The target is a peptidase S24/S26A/S26B/S26C domain-containing protein.

Target sequence: MAFRTEWLRKEGLKPERLAVIRAKGDSMEPTISDNDIILLHMANGEAPRDGLHVIRMEGGLFVKRLQFSPLGDVKVVSDNPTYQSWEFTKEQRADLHVVGRVVWAGKKF

Starting nanobody, numbered sequentially along the chain: EVQLVESGGGLVQAGGSLRLSCAASGFTFSDYLMDWYRQAPGKQRVVVASIFNNGGSNYSNSVKGRFTISRDNAKNTVYLQMNSLKPEDTAVYYCAAASLADLSPNGLSYWGQGTQVTVSS

In silico complex, binder last:
Amino acid sequence: MAFRTEWLRKEGLKPERLAVIRAKGDSMEPTISDNDIILLHMANGEAPRDGLHVIRMEGGLFVKRLQFSPLGDVKVVSDNPTYQSWEFTKEQRADLHVVGRVVWAGKKF
Amino acid sequence: EVQLVESGGGLVQAGGSLRLSCAASGFTFSDYLMDWYRQAPGKQRVVVASIFNNGGSNYSNSVKGRFTISRDNAKNTVYLQMNSLKPEDTAVYYCAAASLADLSPNGLSYWGQGTQVTVSS
């Protein structure tokens, strides 16, 4: 798709780093709903930034919002406010494994 | 039945190298993110490196530049080349797999039994 390729190039996205994944659960409601389709740009050594990410934990892969402070601390947020957020200091965030950035999501009806 | 079987651990002196292997069976290997985790004595298990089905890889800051994760999808095997080993690398190393098709806790996440790596000073 010529337009899809051009969008990827313009956004700095590499096709070989893209993955399509299905979301489960409600922890990111209303931003991402159960069964939504997520386009992930897989991490490759770059520092993570603010926004939606997929995180690797022992239970699998999870979608969370990362919020960085100027001092390098990070808050890991479920967009559904009934879920707790977690804060990691700059030193503790080395334990946070970011596998990629969510760059697109589509609703499944 | 799903199996992840690690091998290649052992005793090595600081500055040395080891290569870990993890043979996988019982699932479609190319649909999974593959990881190496480690658990030092008295510590929680933490991720060391991850590799996507297309070869893209990520490392913890503590091993970046010293460890290299790789995979061979034809052989259903993931590797960890560990160079410039330090005593703080002493741990049980676990191979792990997480489904790229399903992000939930009900998603398929599998673990090996672990292989001991001991780095003497």

All structures and binding effects described here are computed predictions, not measurements.

The first trial makes the swap Ser109→Thr in the binder's CDR3, where serine hydrogen-bonds to the backbone of target Glu58. The variant is a poorer predicted binder, so the starting nanobody remains the working design. No reliable binding pose emerges. Threonine keeps the hydroxyl, but its extra methyl group may fit awkwardly against this target loop.

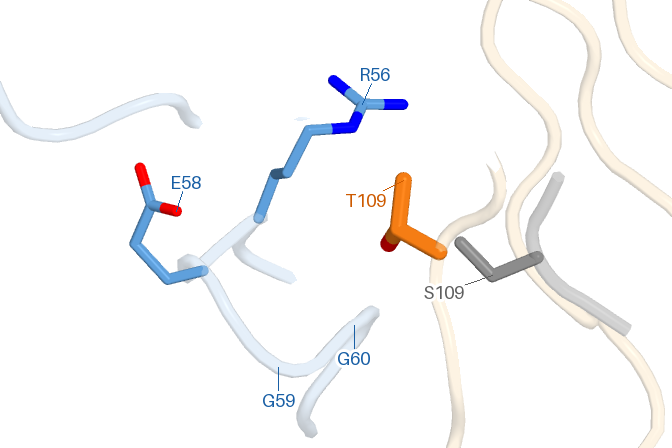
Ser109→Thr, with the old side chain in gray, the new one in orange, and target Arg56, Glu58, Gly59 and Gly60 in blue. Here and below, any dashes link polar atoms that lie close in one sampled model; a bond that most other predictions lack is treated as absent in the text.

In CDR1, Asp35→Ile replaces a residue that rests against target Arg56 and forms a salt bridge with it. This gives a far poorer predicted binder, which cannot be placed on the target with confidence. Isoleucine is nonpolar, so the likely cost is leaving the arginine without its partner charge.

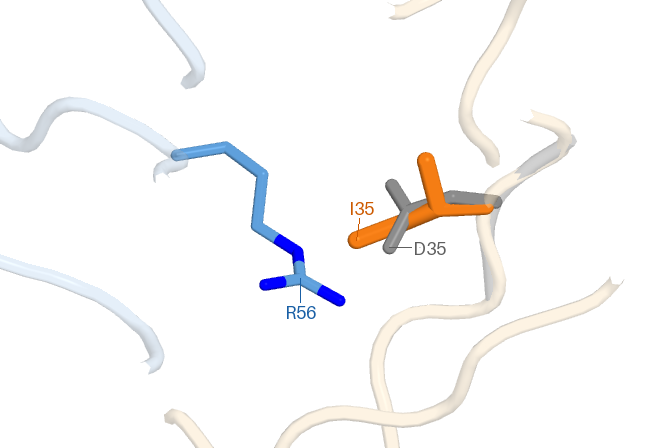
Asp35→Ile beside target Arg56, with the variant overlaid on the working design's pose.

Binder Asn58, in CDR2, hydrogen-bonds to the backbone of target Ala43 and touches target His97. With Asn58→Glu, the nanobody is a poorer predicted binder. Its pose is uncertain, but glutamate is longer and cannot donate a hydrogen bond as asparagine's amide does, which could break the link to the backbone.

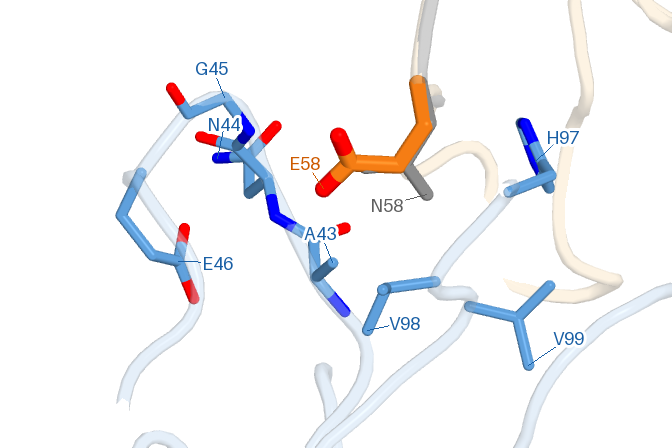
Asn58→Glu overlaid on the working design's pose, near target Ala43, Asn44 and His97.

Leu33→Ile rearranges a CDR1 side chain that lies against target Leu61. The result is a far poorer predicted binder, and there is no dependable pose to show why. Isoleucine branches closer to the backbone, so shape may matter here even when size and hydrophobicity are conserved.

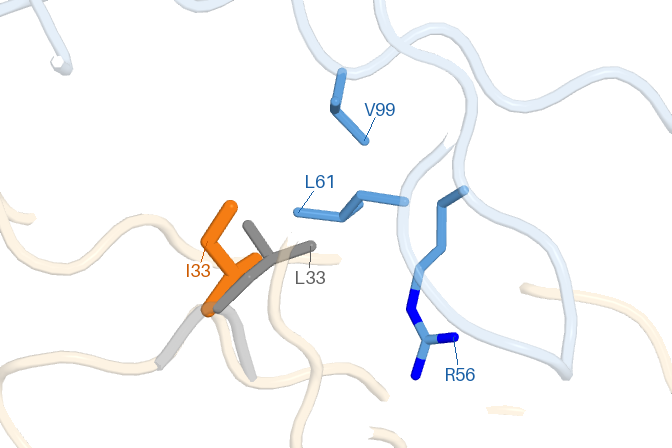
Leu33→Ile overlaid on the working design's pose, with target Arg56, Leu61 and Val99.

The next trial, Phe52→Leu, changes a CDR2 residue whose ring sits against target Leu40, Met42 and Val99. The variant is a far better predicted binder and becomes the working design. Leucine keeps the Met42 contact and trades the others for target Arg17 and Ala19. Elsewhere, the backbone of binder Ser57 hydrogen-bonds to target Arg17, binder Asn58 meets target Met42, and binder Ser109 hydrogen-bonds to target Arg56, although binder Asp35 loses its close packing with that arginine. The smaller side chain probably lets CDR2 settle more comfortably onto the target.

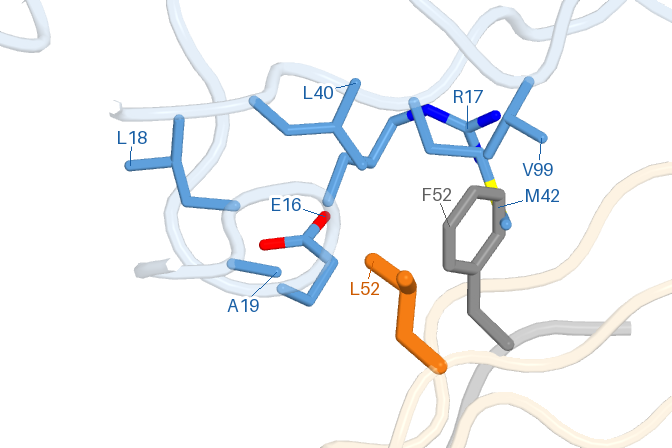
Phe52→Leu among target Arg17, Ala19, Leu40, Met42 and Val99.

Ser109→Asp alters a binder serine that now hydrogen-bonds to target Arg56 and the Glu58 backbone while touching Gly59. The variant is about as good a predicted binder as before and is not kept. Aspartate forms a salt bridge with Arg56, hydrogen-bonds to the Gly59 backbone and touches target Gly60. Other contacts appear too, but binder Leu52 parts from target Ala19 and binder Trp111 from target Glu58, so gains and losses may cancel.

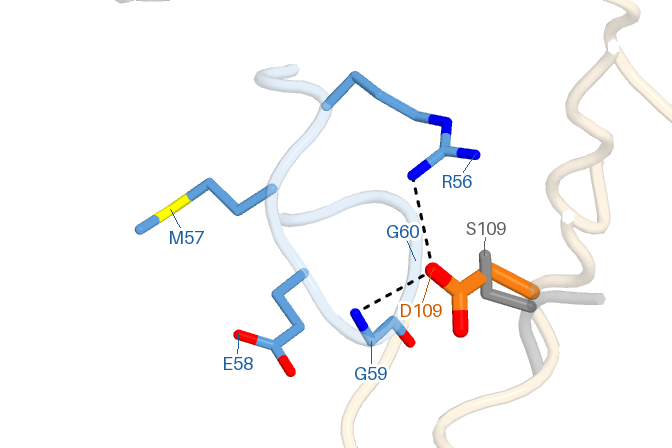
Ser109→Asp beside the target stretch from Arg56 to Gly60.

Ser99→Asp puts a charge at a CDR3 position that only grazes target Leu61. A far poorer predicted binder results. Aspartate makes little more contact than serine did, so its own contacts do not explain the drop. Binder Ala98 and Ser109 lose their packing against target Gly60 and Gly59, respectively, suggesting that an unpartnered charge may disturb the loop.

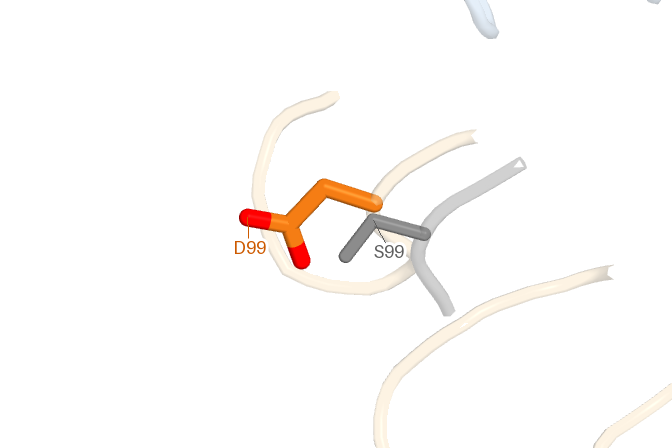
Ser99→Asp, with no target residue near enough to be drawn.

Two CDR2 swaps come together in Leu52→Trp/Ser57→Trp. The leucine contacts target Arg17, Ala19 and Met42, and the serine's backbone hydrogen-bonds to Arg17. The pair makes a poorer predicted binder. Trp52 spreads across target Ala19, Ile21, Leu40, Met42 and Val99, while Trp57 engages target Asn44 and Gly45. Neither holds Arg17, and binder Asn54 loses its hydrogen bond to the backbone of target Leu18. The added bulk may displace CDR2, though neither swap can be blamed alone.

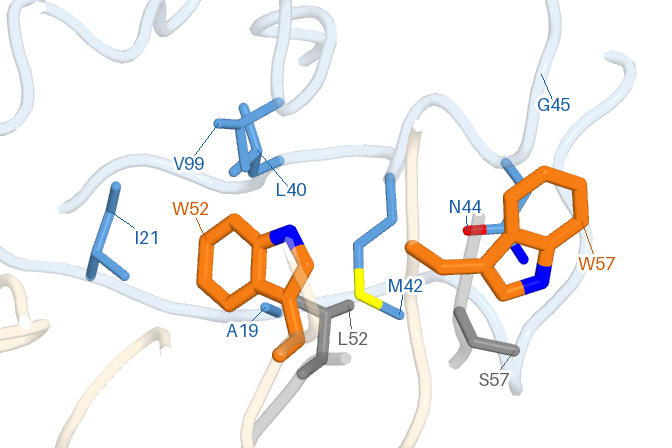
Leu52→Trp/Ser57→Trp with target Ala19, Ile21, Leu40, Met42, Asn44, Gly45 and Val99.

Ala101→Glu/Asn106→Gln changes two CDR3 residues that only brush target Arg22 and Gly59, respectively. As a predicted binder, the variant is essentially unchanged, and the working design stands. Glu101 stays at the fringe of Arg22, and Gln106 scarcely reaches target Phe62. An opposite charge nearby seems to add little unless the side chains actually pair.

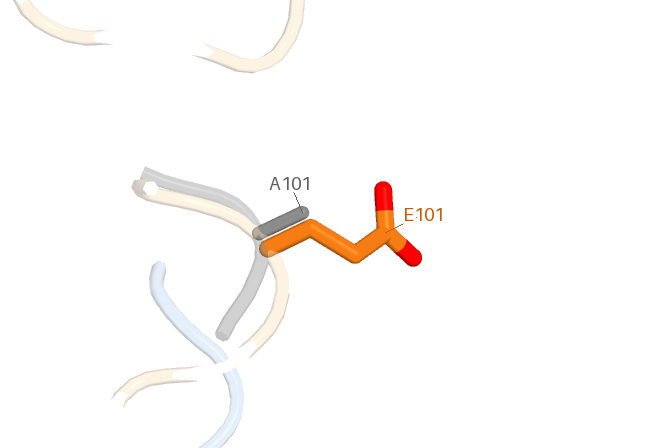
Ala101→Glu, with no target residue within drawing distance.

Ser57→Asp acts on the CDR2 residue whose backbone hydrogen-bonds to target Arg17. This is a better predicted binder, and the swap joins Leu52 in the working design. The backbone bond persists, while binder Asp102 gains a salt bridge with target Arg22 and binder Trp111 a hydrogen bond to the backbone of target Glu58. A negative charge plausibly suits the neighborhood of Arg17, although Asp57 shows no new direct contact in this trial.

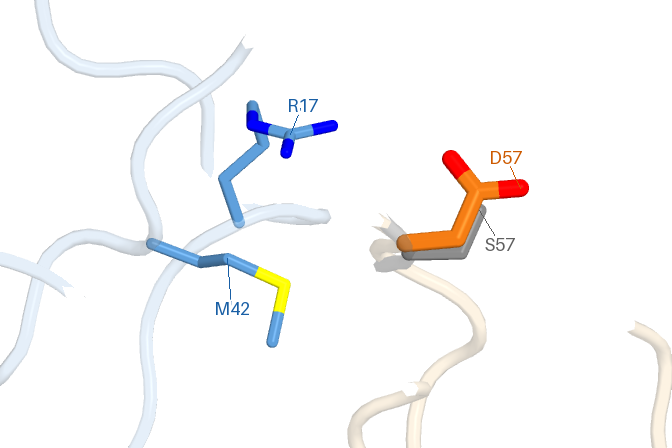
Ser57→Asp near target Arg17 and Met42.

At the base of CDR3, Ala97→Trp replaces a small residue in marginal contact with target Arg56. The nanobody becomes a far poorer predicted binder, with no trustworthy pose. Light contact need not mean spare room, and the large indole ring probably crowds Arg56 or the binder's own neighboring residues.

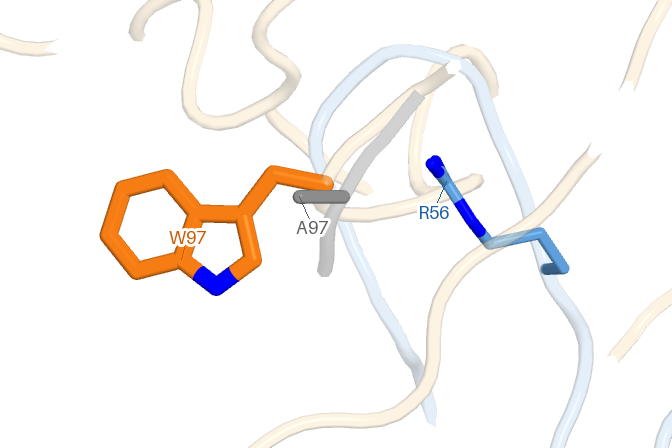
Ala97→Trp overlaid on the working design's pose, beside target Arg56.

Also in CDR3, Ala101→Lys/Ser104→Trp changes an alanine that skims target Arg22 and a serine at the edge of target Lys24 and Gly59. Together they yield a better predicted binder, and both are carried forward. Trp104 lies against target Gly59 and Phe62, and binder Leu103 now reaches Phe62 as well. Backbone-to-backbone hydrogen bonds form from binder Lys101, Trp104 and Ser109 to target Arg22, Leu61 and Gly59, respectively. Aromatic packing may help seat the loop, but this trial cannot divide the credit between the swaps.

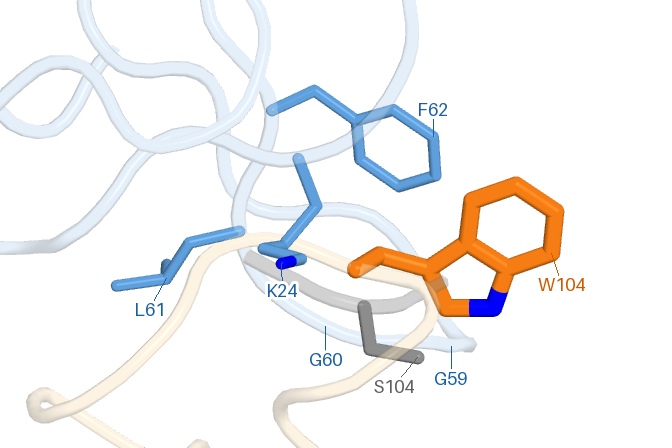
Ser104→Trp with target Lys24, Gly59, Gly60, Leu61 and Phe62.

Ser109→Asp is then tried in this new setting, where the binder's serine hydrogen-bonds to target Arg56 and the backbones of Glu58 and Gly59. The variant is neither a clearly better nor a clearly poorer predicted binder, so serine stays. Aspartate again forms a salt bridge with Arg56, but it also sits near the negative charge of Glu58, and binder Trp111 loses its hold on that glutamate. Repulsion may offset the attraction.

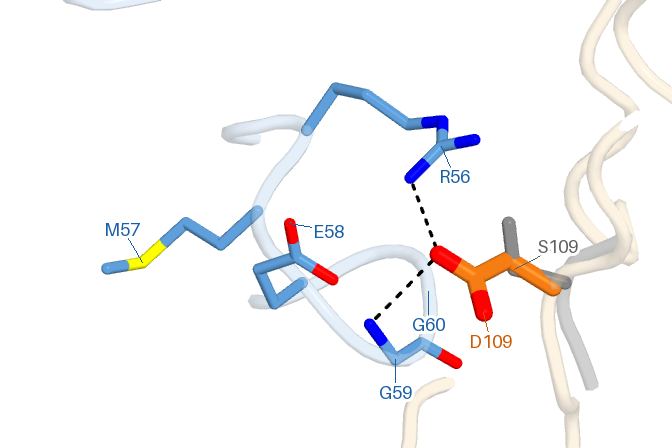
Ser109→Asp near target Arg56, Glu58 and Gly59.

Gly56→Ala adds a methyl group to a CDR2 residue whose backbone hydrogen-bonds to that of target Glu16. What comes out is a poorer predicted binder. Alanine touches target Arg17, but the Glu16 bond disappears, as does the one from binder Asn54 to the backbone of target Pro15. Glycine may allow a turn geometry that alanine strains.

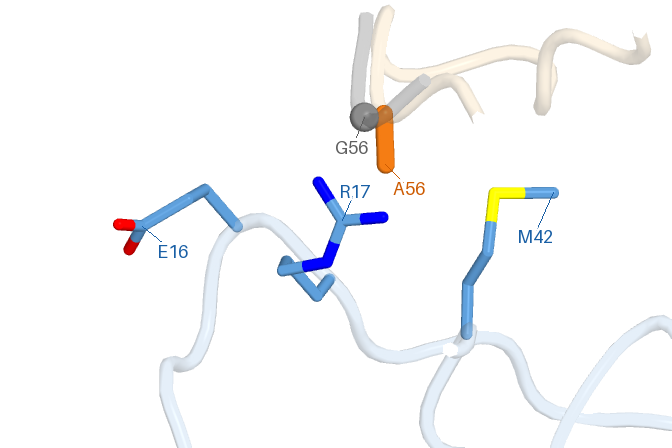
Gly56→Ala with target Glu16, Arg17 and Met42.

Ser109→Arg places a long, positive side chain where the binder's serine bonds to target Arg56, Glu58 and Gly59. It makes a far poorer predicted binder. Arginine still touches Gly59 but keeps none of those hydrogen bonds, and the salt bridge from binder Arg45 to target Glu58 is lost. Its bulk, together with a like charge near target Arg56, is the likely cause.

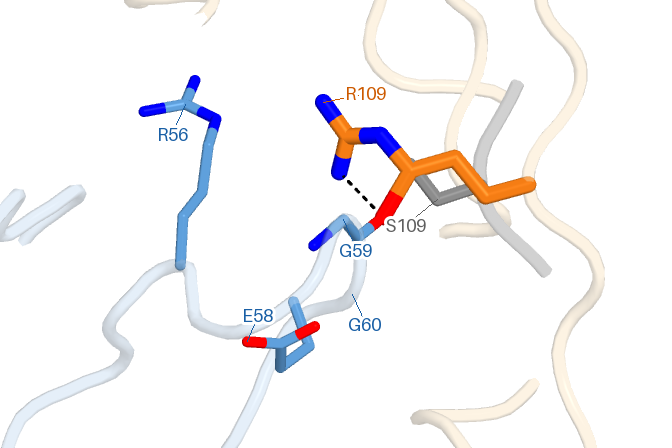
Ser109→Arg beside target Arg56, Glu58, Gly59 and Gly60.

Leu103→Ile/Trp104→Ser alters adjacent CDR3 residues. The leucine nestles among target Ile21, Ala23, Ile38, Leu61, Phe62 and Val63 and pairs its backbone with Arg22, while the tryptophan covers target Gly59 and Phe62 and pairs its backbone with Leu61. This variant is a poorer predicted binder and is set aside. Ile103 no longer reaches Ala23 or Phe62, Ser104 makes only glancing contacts, and both backbone bonds vanish. The loop appears less well seated, and either swap or both could be responsible.

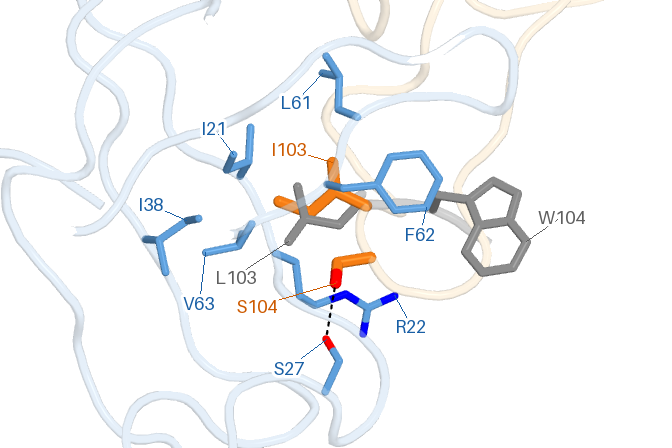
Leu103→Ile/Trp104→Ser among target Ile21, Arg22, Ile38, Leu61, Phe62 and Val63.

The best design overall carries Phe52→Leu/Ser57→Asp/Ala101→Lys/Ser104→Trp. It is a far better predicted binder than the starting nanobody, and its interface is modelled with confidence.

Final sequence: EVQLVESGGGLVQAGGSLRLSCAASGFTFSDYLMDWYRQAPGKQRVVVASILNNGGDNYSNSVKGRFTISRDNAKNTVYLQMNSLKPEDTAVYYCAAASLKDLWPNGLSYWGQGTQVTVSS

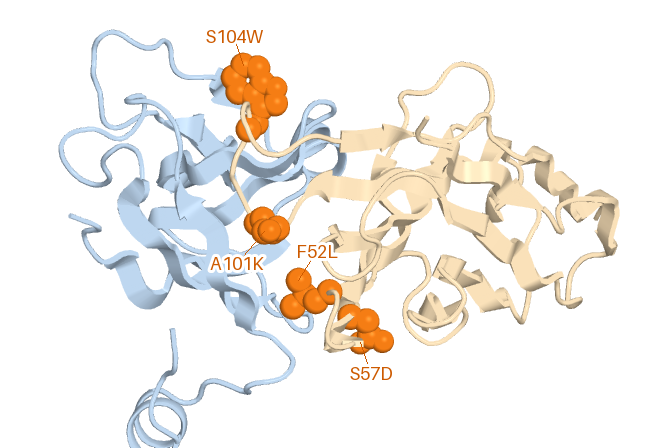
The final complex, with the target in pale blue, the binder in pale orange, and side chains that differ from the start as orange spheres.

The predictions favor a binder that combines well-fitted hydrophobic side chains with hydrogen bonds to the target's backbone. In CDR3, that means Leu103 in the hydrophobic patch around target Ile21, Leu61 and Phe62, and Asp102 paired with target Arg22. Trp104 and Lys101 are favored as a pair, with the aromatic ring against target Phe62. In CDR2, the predictions prefer a medium-sized leucine at 52 against target Met42, glycine at 56, asparagine at 58, and aspartate at 57, which forms a salt bridge with target Arg17 in the final model.

Around target Arg56 and Glu58, they favor complementary charges from binder Asp35 and Arg45, plus a small polar residue at binder position 109, where serine and aspartate fare about equally. The binder changes to avoid are isoleucine at 33 or 35, glutamate at 58, alanine at 56, tryptophan at 97 or at 52 and 57 together, aspartate at 99, and threonine or arginine at 109.